Client: The target is a MORN repeat protein from Paramecium.

Target sequence: MNQLLGIKNNTKIEHGFTVEETQNGVAQGNYEYGKKVGKWTFKYHDRIEEGEFNGKYKVGEWIIQNHVEDLQYIGLYDDKNFKTGDWMVCNNQQSETYIRRTYKRGIVVSEKKIERLQLSTIQIKNG

Starting binder sequence: MTKAEAFDRIVELIRRQLAMGNGDNDELMQFAAQHFPELTGKPATEDDLDKLPEILLEAKEEAQQ

This is the structural model for those sequences.
């Protein structure tokens, strides 16, 4: 008898692969004991975000593909799920340059433009 | 305004953004970090910026209520 909590009938413990529709888009991935685990994909109108959760936290590298900006973002989150450290920001269409954007607690603290082939190093197969 | 007043204003501005559906963590943090020195008239210190994550998380938790 759940008198104390006034729980609505939609307070369920999610488990297994789930596809969720929200006001902002579609999220899909696995739940264990009501917490997100493993690979998750979030599809919004302007972007797709993809990476892994370990329960409450985003872990490992996350990739954000923004098709409106035509940019890809790759990096890590801190233990409050804010961007941290060096993120690679690059054109979704192949590019010889990218931006190294450094975050602390979700705030940009510096940016640097990096040329992937700036030194003109000759590779074995050059074109 | 004072730092205390600036933090209160930032909380209010974040709540408005959340109510309008603008909930991206990093955009809200950048927004707050940009507005704080405009409100106080002085550059934000690292100590000032270190307080913003909890303010945002508390505001988001309240908005889910």
């Amino acid at each position: 008898m759940n008198q104390l909590l006034g729980i609505k009938n939609n307070t369920k413990i999610e488990h297994g692969f789930t596809v969720e529709e929200t006001q902002n888009g579609v999220a899909q991935g696995n739940y264990e004991y009501g917490k997100k685990v493993g690979k998750w994909t979030f599809k919004y109108h302007d972007r797709i975000e993809e990476g892994e959760f370990n329960g409450k936290y985003k872990v490992g590298e996350w990739i954000i593909q923004n098709h409106v900006e035509d940019l890809q973002y790759i990096g890590l989150y801190d233990d409050k799920n804010f961007k941290t450290g060096d993120w690679m920001v690059c054109n979704n269409q192949q590019s010889e340059t990218y931006i190294r954007r450094t975050y602390k607690r979700g705030i940009v603290v510096s940016e640097k433009k990096i040329e992937r082939l700036q030194l003109s190093t000759i590779q074995i197969k050059n074109g | 305004m004072t730092k205390a007043e600036a933090f209160d204003r930032i909380v209010e501005l974040i709540r408005r953004q959340l109510a309008m559906g603008n909930g991206d963590n990093d955009e809200l943090m950048q927004f707050a970090a940009q507005h704080f020195p405009e409100l106080t008239g002085k550059p934000a210190t690292e100590d000032d910026l270190d307080k913003l994550p909890e303010i945002l998380l508390e505001a988001k938790e309240e908005a889910q209520q």

Consultant: All structures and effects of swaps discussed here are computed predictions, not measurements.

Client: What does G21Q+P53D+L57K do to the binder?

Consultant: This mutant is a far poorer predicted binder. In the parent sequence, Pro53 and Leu57 on helix 3 rest against the target's Phe82, while Gly21 sits in a loop without a steady contact. The mutant cannot be placed reliably. Two charges beside an aromatic ring may be responsible, though the swaps are not separated.

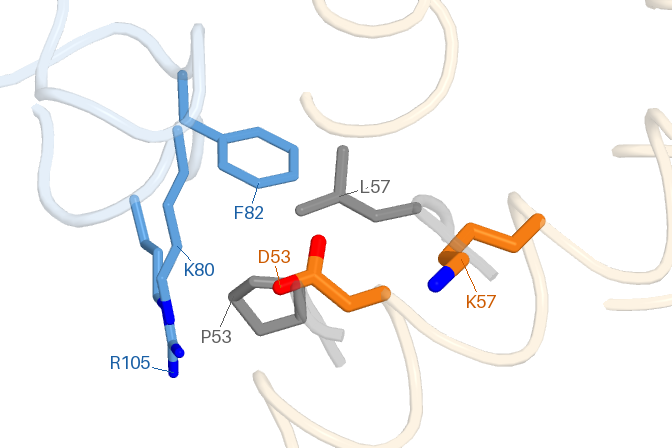
P53D and L57K near target Lys80, Phe82 and Arg105, with old side chains gray, new ones orange and target residues blue. Dashes in these pictures mark polar contacts in a single prediction; the text goes by what most predictions agree on, which may be fewer bonds.

Client: And N25P, in helix 2?

Consultant: The modelled interaction gets much weaker, with no dependable bound arrangement. The binder's Asn25 hydrogen-bonds to the backbone of target Asn81 and touches Phe82. Proline lacks that side-chain amide, which probably matters.

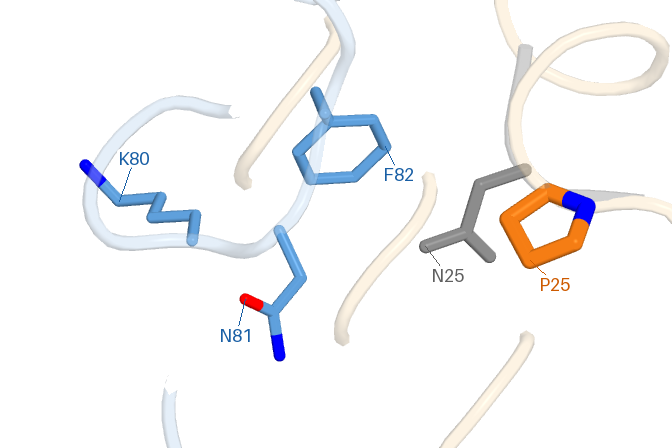
N25P laid onto the parent's pose, beside target Lys80, Asn81 and Phe82.

Client: How does D26L+Q30F+L49T fare?

Consultant: It is predicted to bind far worse, and its placement is uncertain. The binder's Asp26 and Gln30 on helix 2 hydrogen-bond to the target backbone at Lys83 and Val108, respectively, which hydrophobic side chains cannot do. Threonine also shortens the binder's Leu49, which lies against target Arg105 and Ile107.

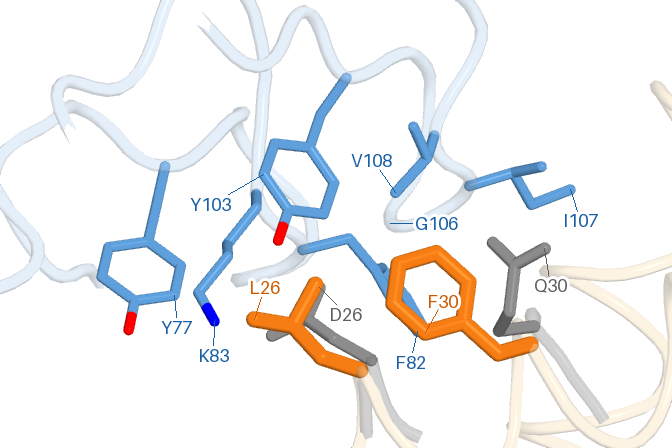
Q30F and D26L laid onto the parent's pose, near target Lys83, Gly106 and Val108.

Client: What about P53Y, in helix 3?

Consultant: The modelled interaction gets much stronger, and this becomes the parent sequence. Tyrosine keeps proline's contacts with target Phe82 and Arg105, reaches Lys80 and hydrogen-bonds to Asp78. A broad ring with a polar tip seems to suit this mixed aromatic and charged surface. Elsewhere, binder Asn25 gains a bond to the backbone of target Lys80, while binder Met29 loses its contact with target Gly106, and binder Gln30 its bond to target Val108.

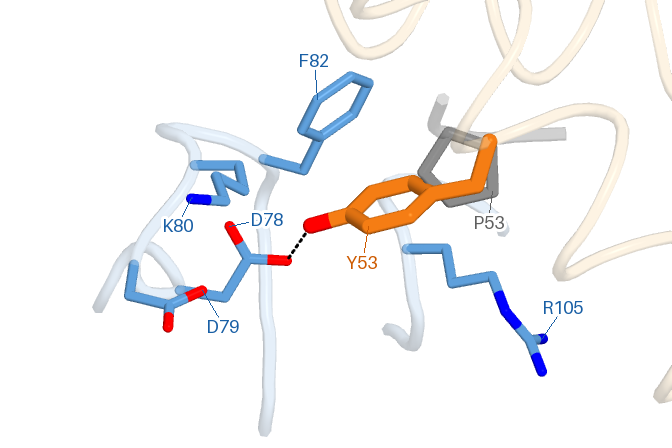
P53Y among target Asp78, Lys80, Phe82 and Arg105.

Client: What happens with N25R+Q30E+A33M, all in helix 2?

Consultant: Predicted binding is far worse, and no clear complex emerges. The swaps replace Asn25, bonded to the target backbone at Lys80 and Asn81, and Ala33, which meets target Ile107. Longer side chains may crowd either spot. The binder's Gln30 only grazes the target, but its new charge could also contribute.

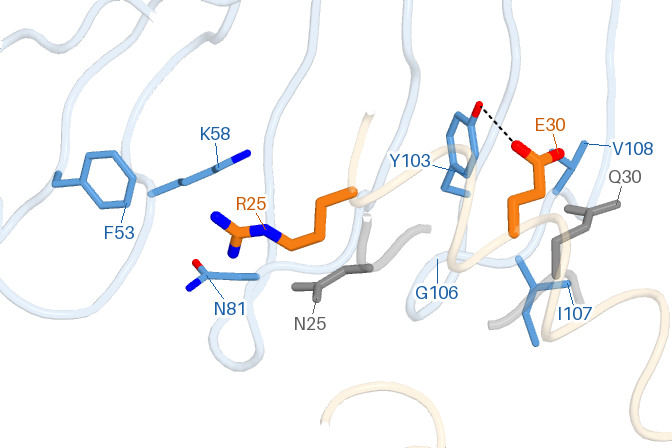
N25R and Q30E, with target residues including Asn81, Ile107 and Val108.

Client: And D26N?

Consultant: This is a poorer predicted binder. Asparagine keeps the hydrogen bond to the backbone of target Lys83 and still touches Lys83 and Gly106, but the salt bridge to that lysine disappears. Since the shape hardly changes, the negative charge appears useful.

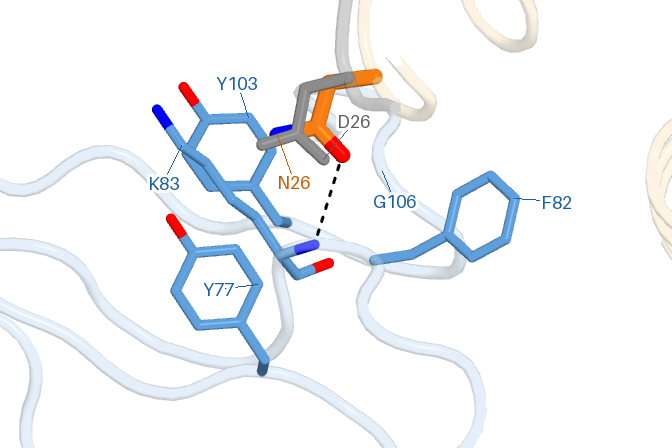
D26N beside target Lys83 and Gly106.

Client: How does K42L+E46D+L56V compare?

Consultant: It is a better predicted binder and becomes the parent sequence. On helix 3, the shorter Asp46 retains the salt bridges to target Lys104 and Arg105, and its backbone now hydrogen-bonds to Arg105. Binder Val56 touches target Phe82 as leucine does, and loop position 42 has no lasting contact either way. The added bond is a plausible cause, but no swap can be credited alone.

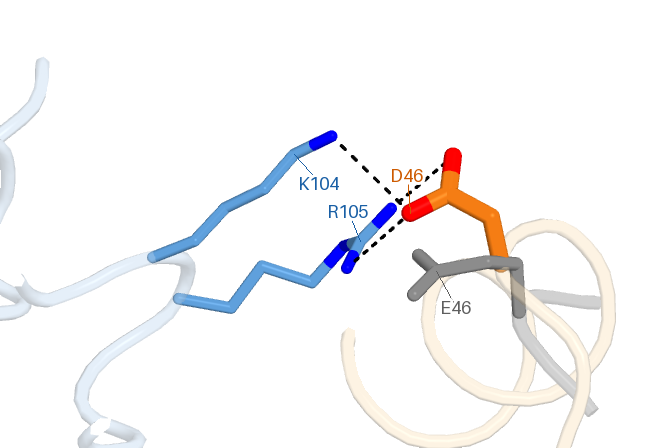
E46D beside target Lys104 and Arg105.

Client: What follows from D26G+D46E+Y53N?

Consultant: The modelled interaction gets far weaker, leaving no trustworthy fit. Glycine removes the salt bridge to target Lys83, glutamate reverses the swap at 46, and asparagine is probably too small to span target Asp78, Lys80, Phe82 and Arg105 as tyrosine does.

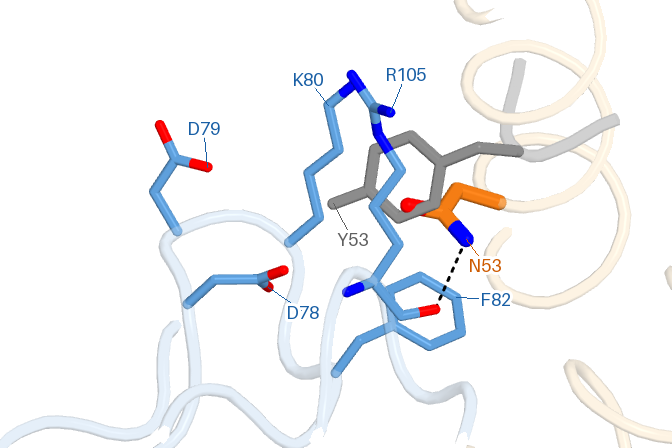
Y53N near target Asp78, Lys80, Phe82 and Arg105.

Client: And L39M, in helix 2?

Consultant: Predicted binding is essentially unchanged. Neither side chain steadily engages the target, and the parent sequence keeps Leu39.

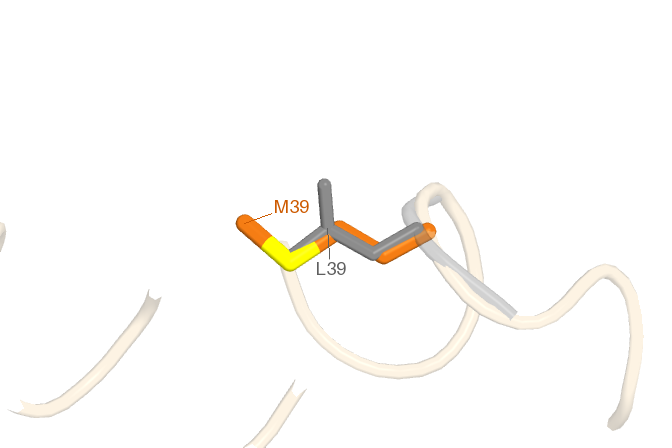
L39M with the old binder laid onto the new pose and no target residue close enough to draw.

Client: What about N25P+L49I+D50E?

Consultant: This mutant is predicted to bind much worse and has no settled position. In the parent sequence, Leu49 leans on target Arg105 and Asp50 forms a salt bridge with it. Changing them may matter, but N25P is already very damaging alone in the starting binder and could suffice here.

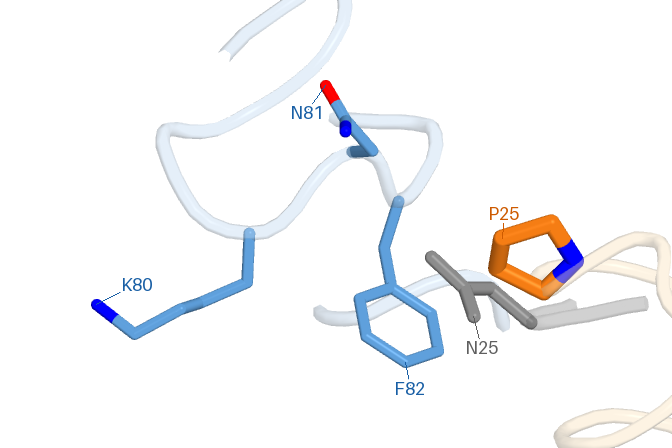
N25P near target Lys80, Asn81 and Phe82.

Client: And D50E by itself?

Consultant: The modelled interaction stays about level, so Asp50 is retained. Glutamate preserves the salt bridge to target Arg105 and also lies against it, while that arginine loses its contact with binder Leu49 and its bond to the backbone of binder Asp46. Either acid seems acceptable here.

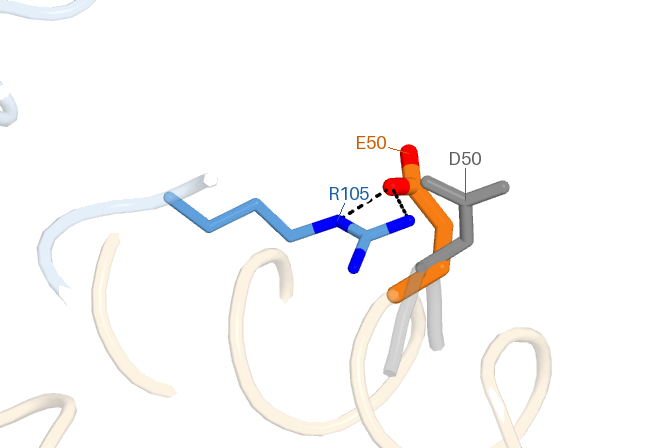
D50E beside target Arg105.

Client: How does D24N+M29A+L49I do?

Consultant: It is a much poorer predicted binder. Met29 on the binder's helix 2 nestles among target Phe82, Arg105 and Ile107; alanine touches Gly106 instead of Arg105. Binder Ile49 shifts from that arginine to target Lys104 and Ile107, and binder Asp46 loses its links to the arginine too. Loop position 24 has no steady contact either way, so the loosened hold on target Arg105 is the likelier explanation.

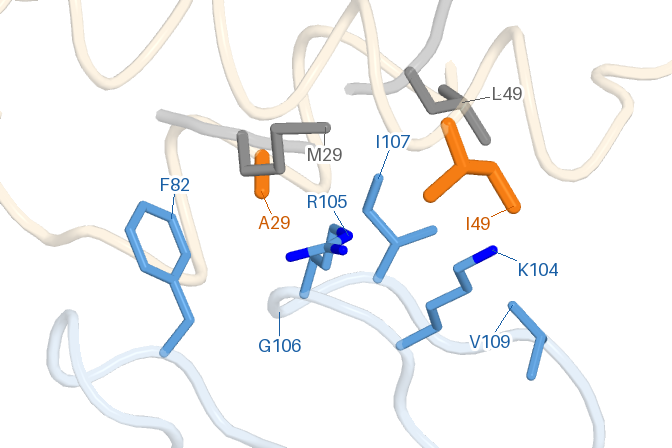
M29A and L49I near target Phe82, Lys104, Arg105 and Ile107.

Client: And D24N+D26S+M29A?

Consultant: Again the modelled interaction is far weaker. Binder Ser26 keeps the bond to the backbone of target Lys83 but not the salt bridge. Target Arg105 loses contact with binder positions 29 and 49, along with its bond to the Asp46 backbone, and binder Asn25 no longer bonds to target Asn81. A regained bond from binder Gln30 to target Val108 and closer contact between binder Asp50 and the arginine apparently cannot compensate.

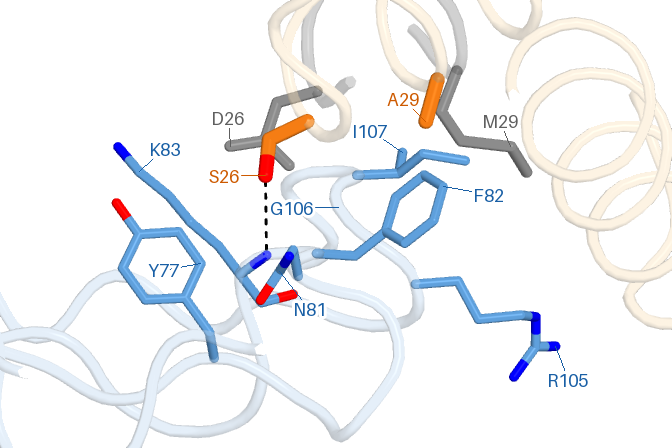
D26S and M29A near target Phe82, Lys83, Arg105 and Ile107.

Client: What does N25P+M29A+L39M give?

Consultant: A far poorer predicted binder, with no reliable placement. It gives up both the amide that bonds to the target backbone and the methionine lying across target Phe82, Arg105 and Ile107. L39M is neutral alone, so suspicion falls on the other two swaps.

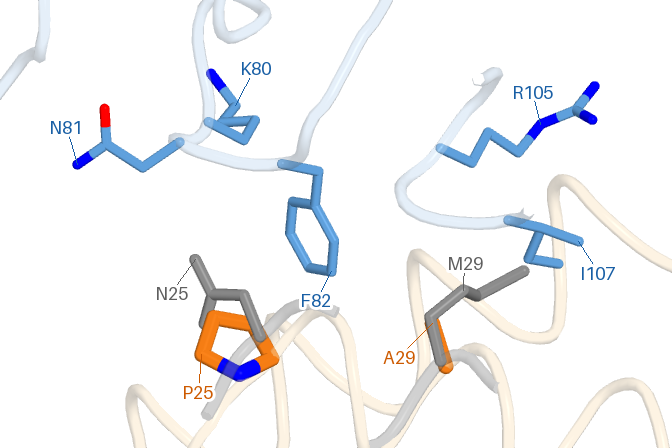
M29A and N25P laid onto the parent's pose, near target Asn81, Phe82, Arg105 and Ile107.

Client: What about K60A, in helix 3?

Consultant: It is predicted to bind far worse. Neither lysine nor alanine makes a sustained contact with the target, so the contacts do not explain this result.

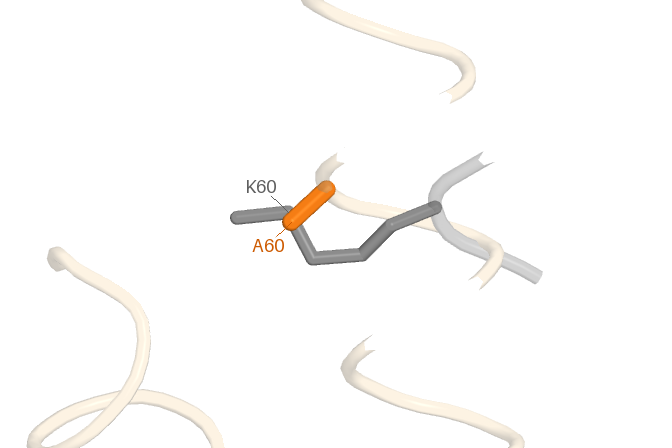
K60A, with no target residue near enough to draw.

Client: And Y53D?

Consultant: The modelled interaction gets much weaker, and the bound arrangement becomes uncertain. Aspartate removes the ring that lies against target Lys80, Phe82 and Arg105, and it may repel target Asp78, tyrosine's hydrogen-bond partner.

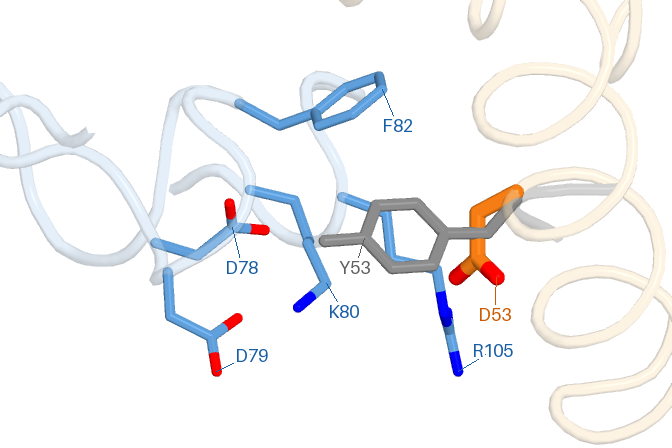
Y53D laid onto the parent's pose, near target Asp78, Lys80, Phe82 and Arg105.

Client: How does N25T+D46L+L49Q turn out?

Consultant: Predicted binding is far worse, without a convincing complex. Leucine cannot form the salt bridges to target Lys104 and Arg105, threonine may fall short of the target backbone at Lys80 and Asn81, and glutamine puts a polar group where binder Leu49 meets the arginine. Any of these could contribute.

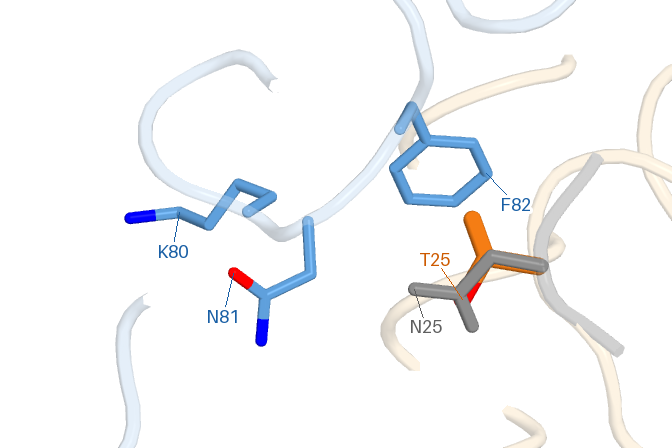
N25T laid onto the parent's pose, beside target Lys80, Asn81 and Phe82.

Client: And D26Q?

Consultant: This mutant is a much poorer predicted binder. Like asparagine, glutamine keeps the bond to the backbone of target Lys83 but loses the salt bridge. The bond from the backbone of binder Asp46 to target Arg105 also goes. Extra length may compound the missing charge.

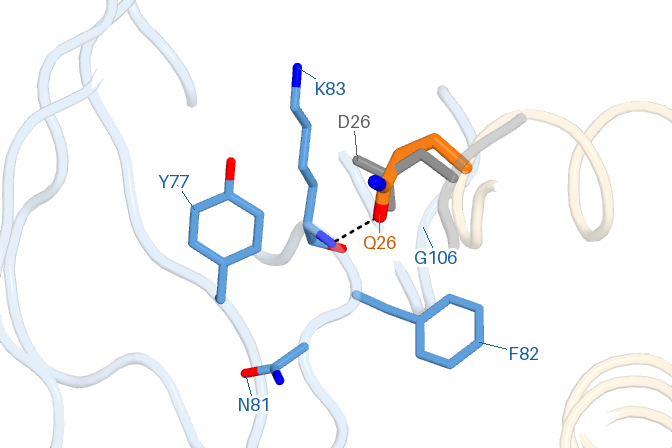
D26Q near target Phe82, Lys83 and Gly106.

Client: Which design is best overall?

Consultant: The one carrying K42L+E46D+P53Y+L56V, which is predicted to bind far better than the start and has a confidently modelled interface.

Its sequence is: MTKAEAFDRIVELIRRQLAMGNGDNDELMQFAAQHFPELTGLPATDDDLDKLYEIVLEAKEEAQQ

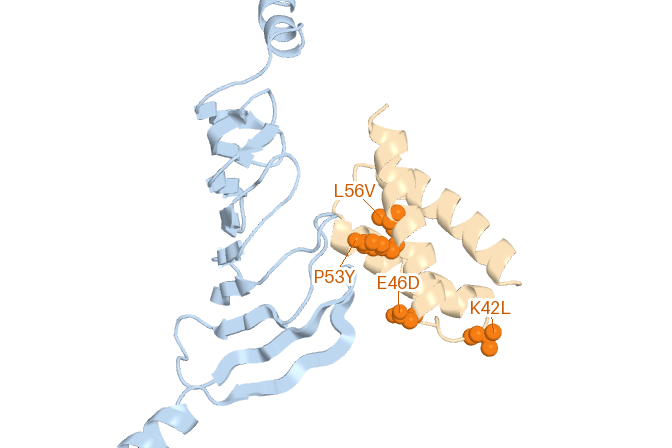
The whole final complex, with the target pale blue, the binder pale orange and side chains that differ from the start as orange spheres.

Client: What does this target want from a binder?

Consultant: The predictions favor two helices that surround the target's Phe82 and Arg105 and supply acids to its basic residues. On binder helix 2, that means Asn25 for bonds to the target backbone, a negatively charged Asp26 for target Lys83, and a long hydrophobic Met29, with a small Ala33 against target Ile107. The evidence for those last two positions comes only from combined swaps.

On binder helix 3, they favor tyrosine at 53, the clearest single gain, with its ring against target Phe82 and a hydrogen bond to Asp78. Acids at 46 and 50 meet the target's Lys104 and Arg105 patch, with aspartate at 46 in the best design and either acid tolerated at 50. The binder's Leu49, Val56 and Leu57 provide the surrounding hydrophobic contact.

The predictions disfavor proline at binder position 25, neutral replacements at 26, aspartate at 53 and combinations that loosen the hold on target Arg105. They also favor keeping the binder's Lys60, although no interface contact accounts for it.